The site on this CheY-like receiver domain posed a mixed chemical problem: its helices placed leucines and valines beside aspartates and lysines, so an antibody had to cover greasy surface without leaving charges buried and unpaired. All structures and effects here came from prediction rather than measurement, and real binding may differ.

Target sequence: MISSSTGIILVVEDEPILRMVMSDQLGDLGFTTIEAEDASAALPVLAGDLPIALMITDVELPGMDGRALAERALALRPSLGILFSTGDVAGIRLWPGFDPATMQAIGKPFEVKDLVAAMTALIKQPLEAAGEGQ

Starting antibody Fv: VH: EVQLVESGGGLVQPGGSLRLSCAASGFDFDMSFIHWVRQAPGKGLEWVAYIFPELDRKYYADSVKGRFTISADTSKNTAYLQMNSLRAEDTAVYYCARQGFYYGKVPTGLDYWGQGTLVTVSS VL: DIQMTQSPSSLSASVGDRVTITCRASQSIIHRLAWYQQKPGKAPKLLIYSAFTLQSGVPSRFSGSRSGTDFTLTISSLQPEDFATYYCQQKYSTRRTFGQGTKVEIK

Co-folded model of the target and the binder:
Amino acid sequence: MISSSTGIILVVEDEPILRMVMSDQLGDLGFTTIEAEDASAALPVLAGDLPIALMITDVELPGMDGRALAERALALRPSLGILFSTGDVAGIRLWPGFDPATMQAIGKPFEVKDLVAAMTALIKQPLEAAGEGQ
Amino acid sequence: EVQLVESGGGLVQPGGSLRLSCAASGFDFDMSFIHWVRQAPGKGLEWVAYIFPELDRKYYADSVKGRFTISADTSKNTAYLQMNSLRAEDTAVYYCARQGFYYGKVPTGLDYWGQGTLVTVSS
Amino acid sequence: DIQMTQSPSSLSASVGDRVTITCRASQSIIHRLAWYQQKPGKAPKLLIYSAFTLQSGVPSRFSGSRSGTDFTLTISSLQPEDFATYYCQQKYSTRRTFGQGTKVEIK
């Protein structure tokens, strides 16, 4: 039960330090995060009942890659926003499964402003309303 | 270079009000976290509040919630701390500090601080 | 709120000594802890963030470690410029809290 949040952000990244960094930044913005190192850790979360507002996934994951994960995530949650983090933004945008209605991509490396812009495009609720302070 | 300059401190009576300013330069103010941290004379550090100006995300310590308001004017690259219903225990040096981000190293702490401004609450 | 308990409150040491300062969180904060150094009359200076990572420009004699809710700042060989007060801060909660500080004095 997440009554006051903008929802949960699922972070799928196999590199431990990069996963930690992303979760820290999202926490500072006031989001709750769930980390997954690969698709096999992410899929049970997506199949569950938690209110996942956004999935941020690396494209290059061991086993099932981020594109295949995104297809399964949307099958489970058709309105889920998906943000790809990749070294090849042009390549992901040419992928036939890329749907700009539910998907965005940002390059590695990225800055907080790029992350915020992509999240604003994908999350249907205003991010400002989620703050716990005044 | 990155600079933060606090102003607006002074002597005020209990129950009074004061507004502190934190003028920022040399970085992307809108996309940075701006914090207020205070230190009573001879005492340790106490976190007060922070704001993320672009999204107006604000958070407060319990000790000041309801009495203090943090805000930002992005056109002036300035954060503010409006302090109302002041008490003797609010007497402190007030620092503003930045929490920034850049790729390759991710400083999630307060990497730049101002010099502080003194607030004295006394009758 | 999450309480951060530092120990010791003060210590005396000689140049060249190994110095250890401990900070205990009242609950899990995972890796979301920073260490600061403050000299009299100065603003604090960030030393370590994310429990382990040295801020740019901080000497390698400083290191951070974690065991559960216990966090440690270590100075492997104390230098004259290291006599200061040290603070930990948790950032797991949006409402940050500092430890009470540890003063390191020359013996």

Heavy- and light-chain residues carry H: and L:, numbered sequentially along each chain; unprefixed residues are the target's. Initially, H:Phe33 and H:Phe52 lay against Leu29, L:Arg32 paired with Asp24, and L:Lys91 and L:Arg96 with Asp28. Each trial was compared with the parent sequence, the best design up to that point.

The first trial combined H:M31G, H:E54L and L:S50N. H:Met31 had rested on Lys113, H:Glu54 had no steady partner, and L:Ser50 grazed Met20 and Asp24. The modelled interface improved, and all three were kept. H:Leu54 now lay against Lys113 and Val116, while H:Gly31 only brushed Val112. Leucine plausibly suited this partly nonpolar surface, though credit could not be divided.

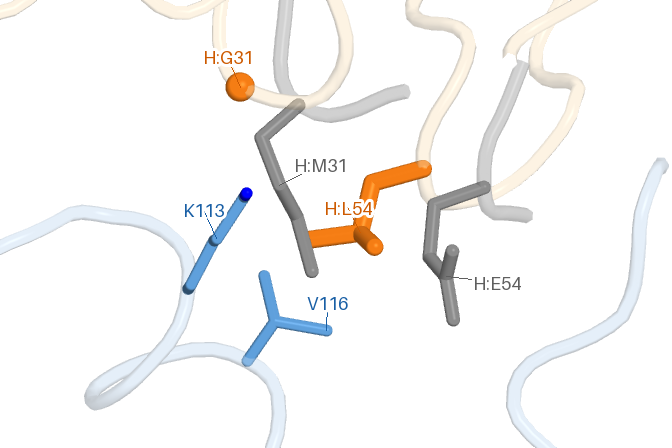
H:E54L and H:M31G near Lys113 and Val116, with old side chains gray, new ones orange and target residues blue. Throughout, dashed lines are the polar contacts of just the one model drawn; only those that persist from model to model count as bonds in the text.

H:F33S removed a ring that lay across Asp28 and Leu29. The predicted effect was strongly negative. The complex could no longer be placed reliably, probably because serine was too small and polar to cover Leu29.

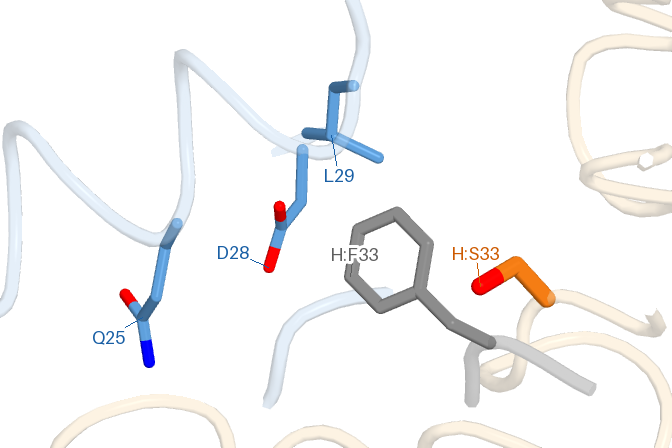
H:F33S with Gln25, Asp28 and Leu29.

H:D56L and H:G100E changed residues that just reached Ala130 and Gln25, respectively. The calculation was essentially indifferent, and the parent sequence stayed. Neither new side chain found a lasting partner.

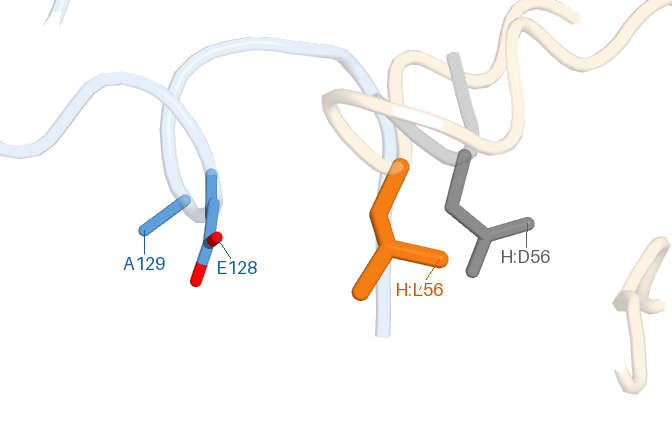
H:D56L beside Glu128 and Ala129.

Next came H:R57K with L:R95F. H:Arg57 had hydrogen-bonded to the backbone of Leu29 and Ala130, and L:Arg95 had leaned on Glu132. The pair was disfavored by the calculation. The lysine only skimmed Leu29 and the phenylalanine held nothing. Lysine kept the charge but perhaps could not bridge carbonyls as arginine's broad guanidinium did.

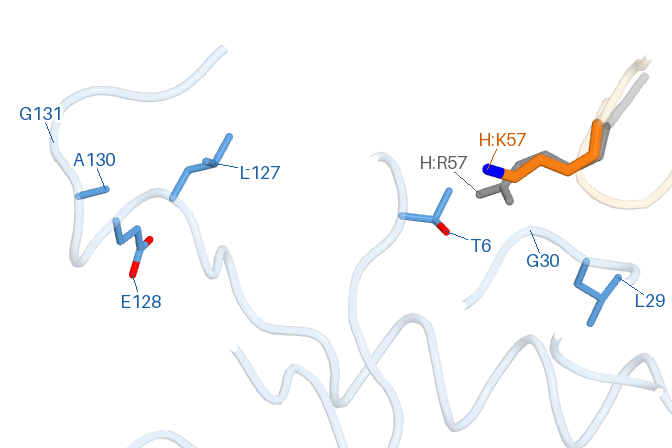
H:R57K among Leu29, Leu127, Glu128 and Ala130.

H:L54V shortened the side chain touching Lys113 and Val116. This was expected to reduce affinity. Valine lost both contacts, suggesting that the position needed reach as well as hydrophobicity.

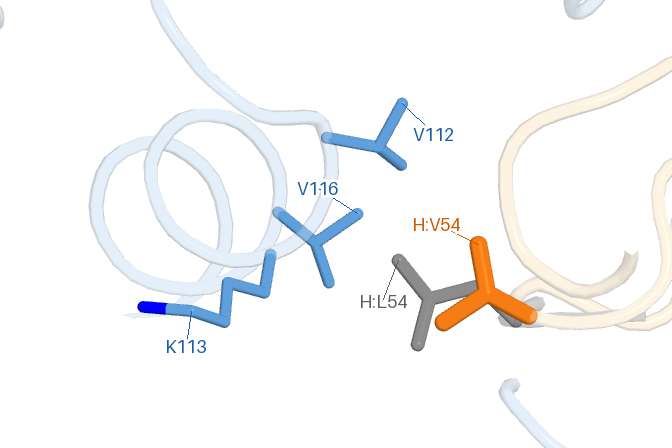
H:L54V facing Val112, Lys113 and Val116.

H:V106A and L:N50G trimmed a valine lying on Val21 and an asparagine at the fringe of Met20 and Asp24. The prediction hardly moved, and neither was adopted. Alanine still brushed Val21 and Gln25, while glycine lost touch; apparently neither original contact bore much weight.

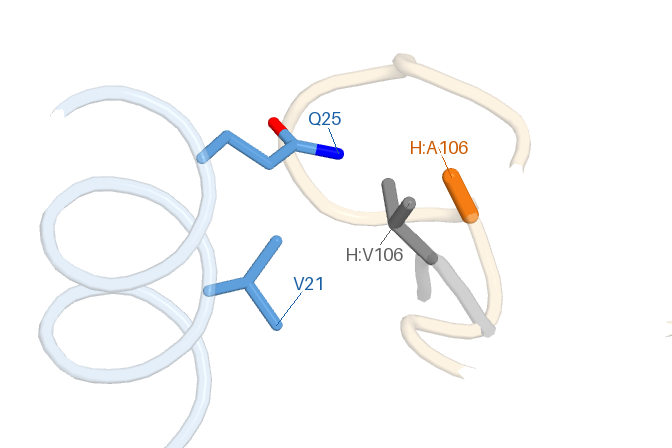
H:V106A near Val21 and Gln25.

H:Y103K, H:V106W and L:R95E were tried together. H:Tyr103 had covered Pro109, Phe110 and Glu111 and hydrogen-bonded to the Phe110 backbone; the other two touched Val21 and Glu132, respectively. The modelled interface deteriorated. Tryptophan retained Val21, but lysine scarcely reached Pro109, and glutamate disengaged. Losing the aromatic cover or placing an acid near Glu132 could each have contributed.

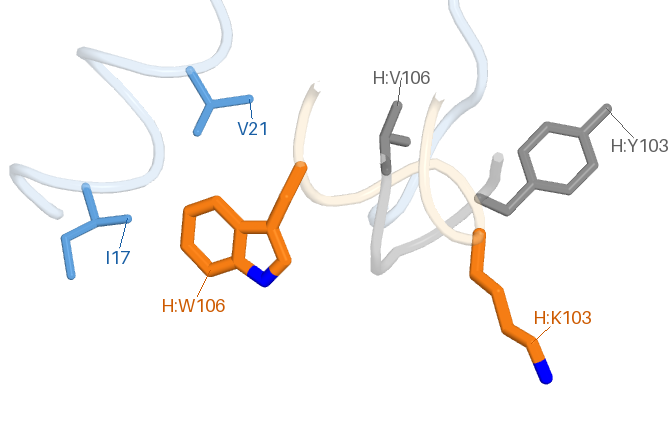
H:Y103K and H:V106W with Ile17 and Val21, the old binder overlaid on the new pose.

In H:G31P, H:F52S and H:G100F, the phenylalanine being replaced sat against Leu29 and Val112, while the glycines lightly met Val112 and Gln25. The calculation strongly disfavored the set and gave no dependable binding mode. Uncovering Leu29 was one likely cause, though replacing either glycine might have strained a loop.

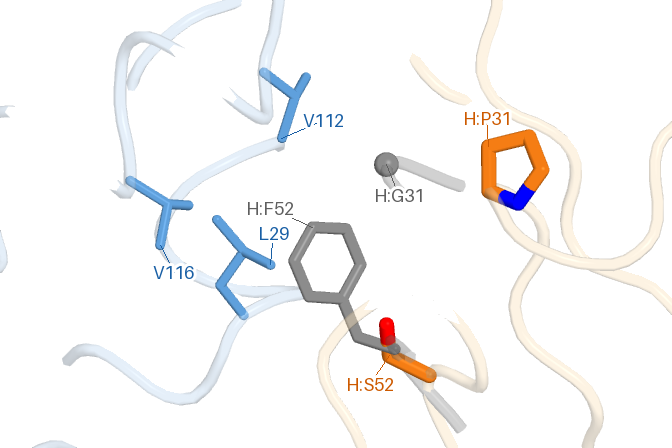
H:F52S and H:G31P near Leu29, Val112 and Val116.

Another trial joined H:D30H, H:L54P and L:R32T. The aspartate had grazed Lys113, the leucine covered Lys113 and Val116, and the arginine formed a salt bridge with Asp24. The predicted effect was sharply negative, leaving the pose uncertain. Threonine could not replace that ion pair, and proline probably lacked leucine's reach, but their effects were inseparable.

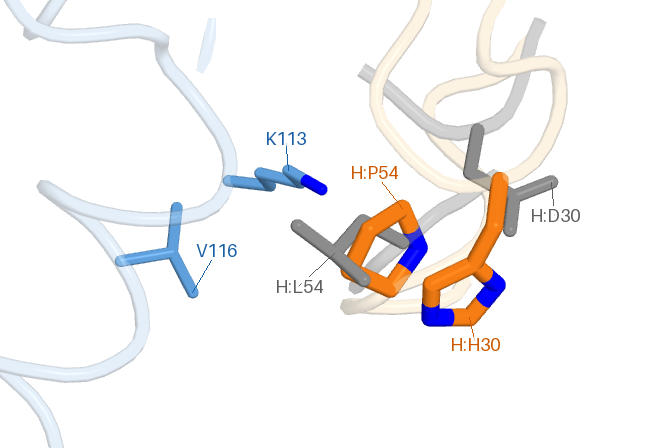
H:L54P and H:D30H beside Lys113 and Val116.

H:Y102G and L:T53N replaced two residues without steady target contacts. The modelled interface improved greatly, and both entered the parent sequence. The H:Gly102 backbone hydrogen-bonded to Gln25, L:Asn53 brushed Ile17, H:Lys105 settled on Ile17, and H:Leu54 took over Val112 from H:Phe52. Shedding an idle ring may have let the third heavy-chain loop seat better.

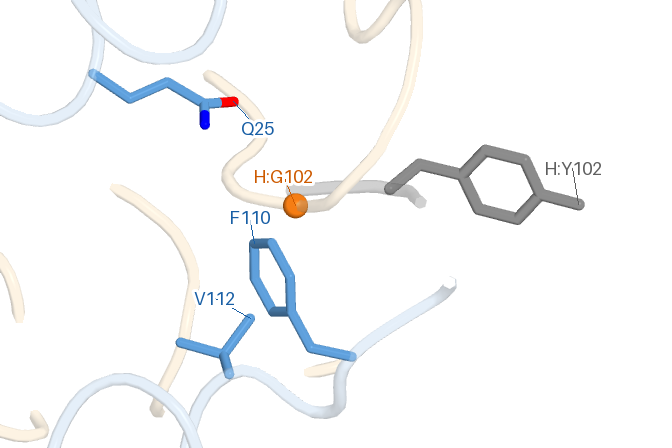
H:Y102G with Gln25, Phe110 and Val112.

H:D56F and H:R57H altered an unengaged aspartate and the arginine now bonded to the backbone of Leu29 and Leu127. The calculation disfavored them. Yet histidine kept those bonds and added one to Glu128, which phenylalanine also grazed. The contacts did not explain the loss.

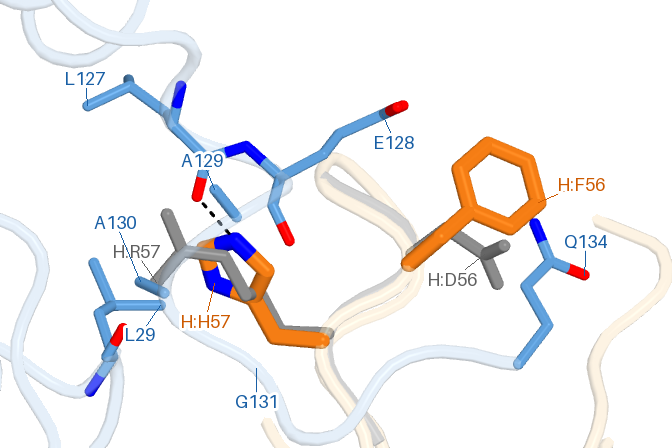
H:R57H and H:D56F near Leu29, Leu127, Glu128 and Ala130.

H:G31M restored the original methionine where glycine had just reached Val112. A large drop in affinity was expected. Methionine regained Lys113, but the pose shifted, parting H:Leu54 from Val112 and H:Leu55 from Leu29. In this background, its bulk seemed to obstruct close seating.

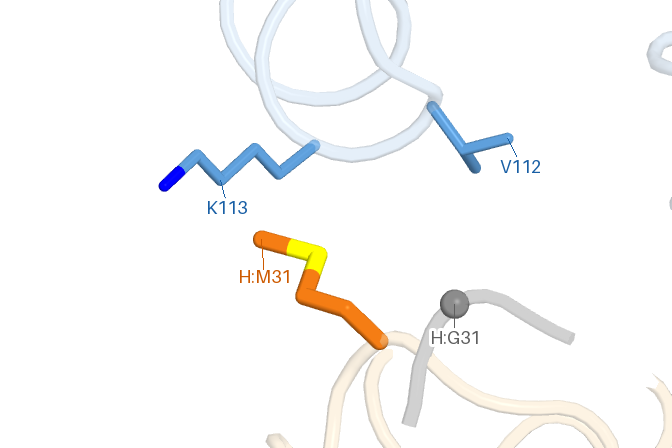
H:G31M beside Val112 and Lys113.

H:I34M changed a residue with no steady hold on the target. The modelled interface deteriorated markedly. Methionine made no contact either, but the binder moved, H:Leu54 losing Val112 and Val116 and H:Leu55 losing Leu29. H:Asp28 paired with Lys113 while approaching the like-charged Glu111. Isoleucine probably supported the loops from within.

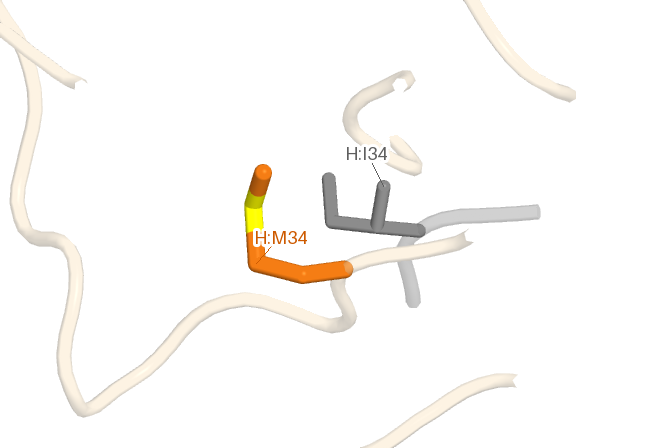
H:I34M, with no target residue close enough to draw.

H:K105D reversed the charge of a residue resting on Ile17. This was expected to enhance affinity and was carried forward. Aspartate still touched Ile17, and H:Tyr103 gained Leu18. With no new salt bridge, a subtle loop adjustment seemed likelier than charge pairing.

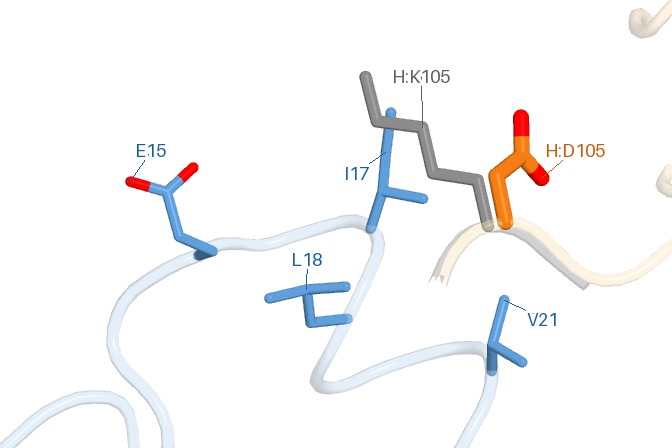
H:K105D among Glu15, Ile17, Leu18 and Val21.

H:G102Y and H:D105L replaced the glycine bonded to Gln25 and the aspartate against Ile17. Their predicted effect was negative. Both contacts survived and H:Phe101 gained Phe110, but H:Leu54 lost Val112. The backbone bond therefore did not require glycine, whose advantage, if any, may have been smallness.

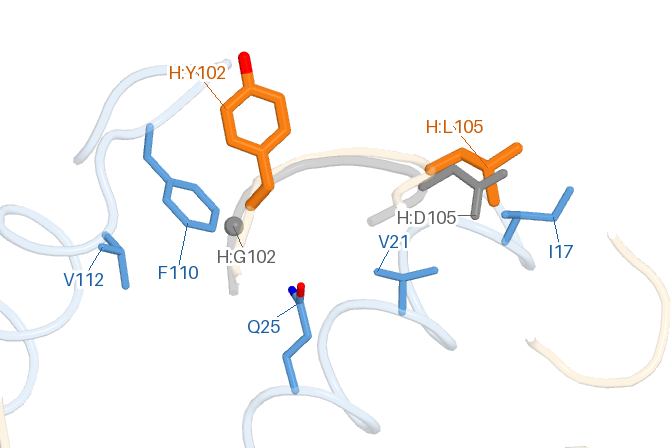
H:G102Y and H:D105L with Ile17, Val21, Gln25, Phe110 and Val112.

H:F101N and H:Y103W exchanged two rings, the first nestled among Gln25, Leu29, Val112 and Leu115, the second spanning Leu18, Lys108, Pro109 and Phe110. The calculation heavily disfavored the combination. Asparagine retained only Val112, tryptophan only Leu18 and Pro109, and H:Leu54 and H:Leu55 each lost a contact. Probably the polar amide filled the nonpolar hollow poorly, and the larger indole may have fitted badly too.

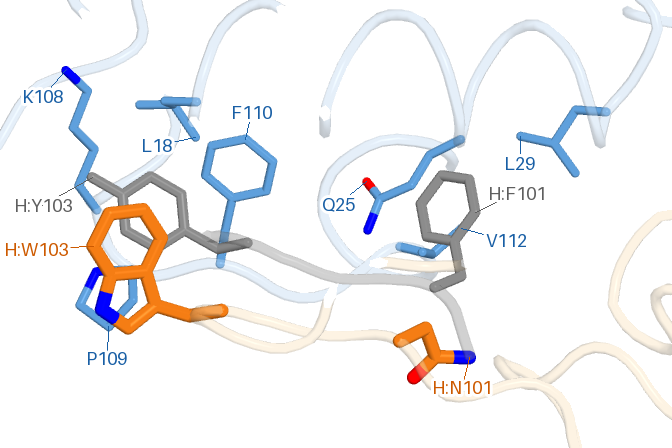
H:Y103W and H:F101N amid Leu18, Leu29, Pro109, Phe110 and Val112.

H:G102P edited the residue whose backbone bonded to Gln25. The predicted effect was severely negative. That bond vanished, H:Phe101 and H:Leu55 left Leu29, and H:Leu54 left Val112. Proline, lacking an amide hydrogen and restricting the backbone, likely disrupted a geometry that both glycine and tyrosine could adopt.

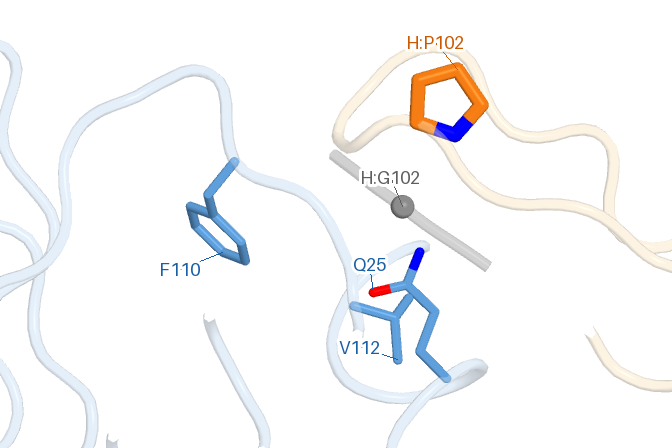
H:G102P near Gln25, Phe110 and Val112.

The best design overall emerged from the H:K105D trial and also carried H:M31G, H:E54L, H:Y102G, L:S50N and L:T53N. Its interface was confidently modelled, and the calculation favored it far above the start.

Final sequence: VH: EVQLVESGGGLVQPGGSLRLSCAASGFDFDGSFIHWVRQAPGKGLEWVAYIFPLLDRKYYADSVKGRFTISADTSKNTAYLQMNSLRAEDTAVYYCARQGFGYGDVPTGLDYWGQGTLVTVSS VL: DIQMTQSPSSLSASVGDRVTITCRASQSIIHRLAWYQQKPGKAPKLLIYNAFNLQSGVPSRFSGSRSGTDFTLTISSLQPEDFATYYCQQKYSTRRTFGQGTKVEIK

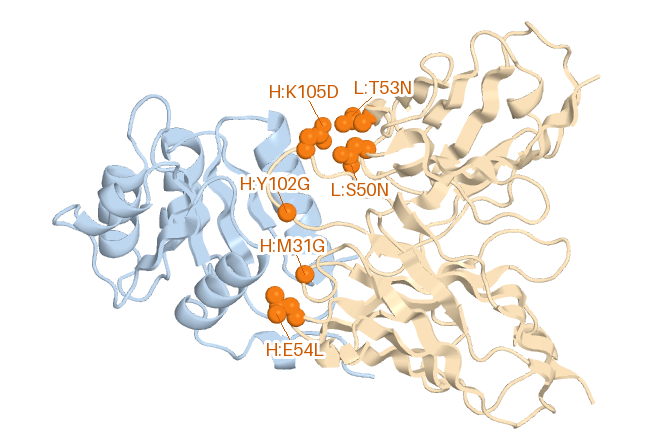
The final complex, target pale blue and binder pale orange, with side chains differing from the start as orange spheres.

The predictions favored nonpolar cover over Leu29, Val112 and Val116: phenylalanine at H:33, leucine's reach at H:54 and, on evidence from combined edits, rings at H:52 and H:101, with H:Tyr103 over Pro109 and Phe110. Around this core, the preferred design met Asp24 and Asp28 with L:Arg32 and L:Arg96, and the target backbone with H:Arg57. Glycine was favored at H:31 and apparently H:102, aspartate over lysine at H:105, and isoleucine at H:34. The calculations argued against shrinking the core side chains, adding bulk at H:31 or putting proline at H:102, and extra contacts alone did not ensure higher predicted affinity.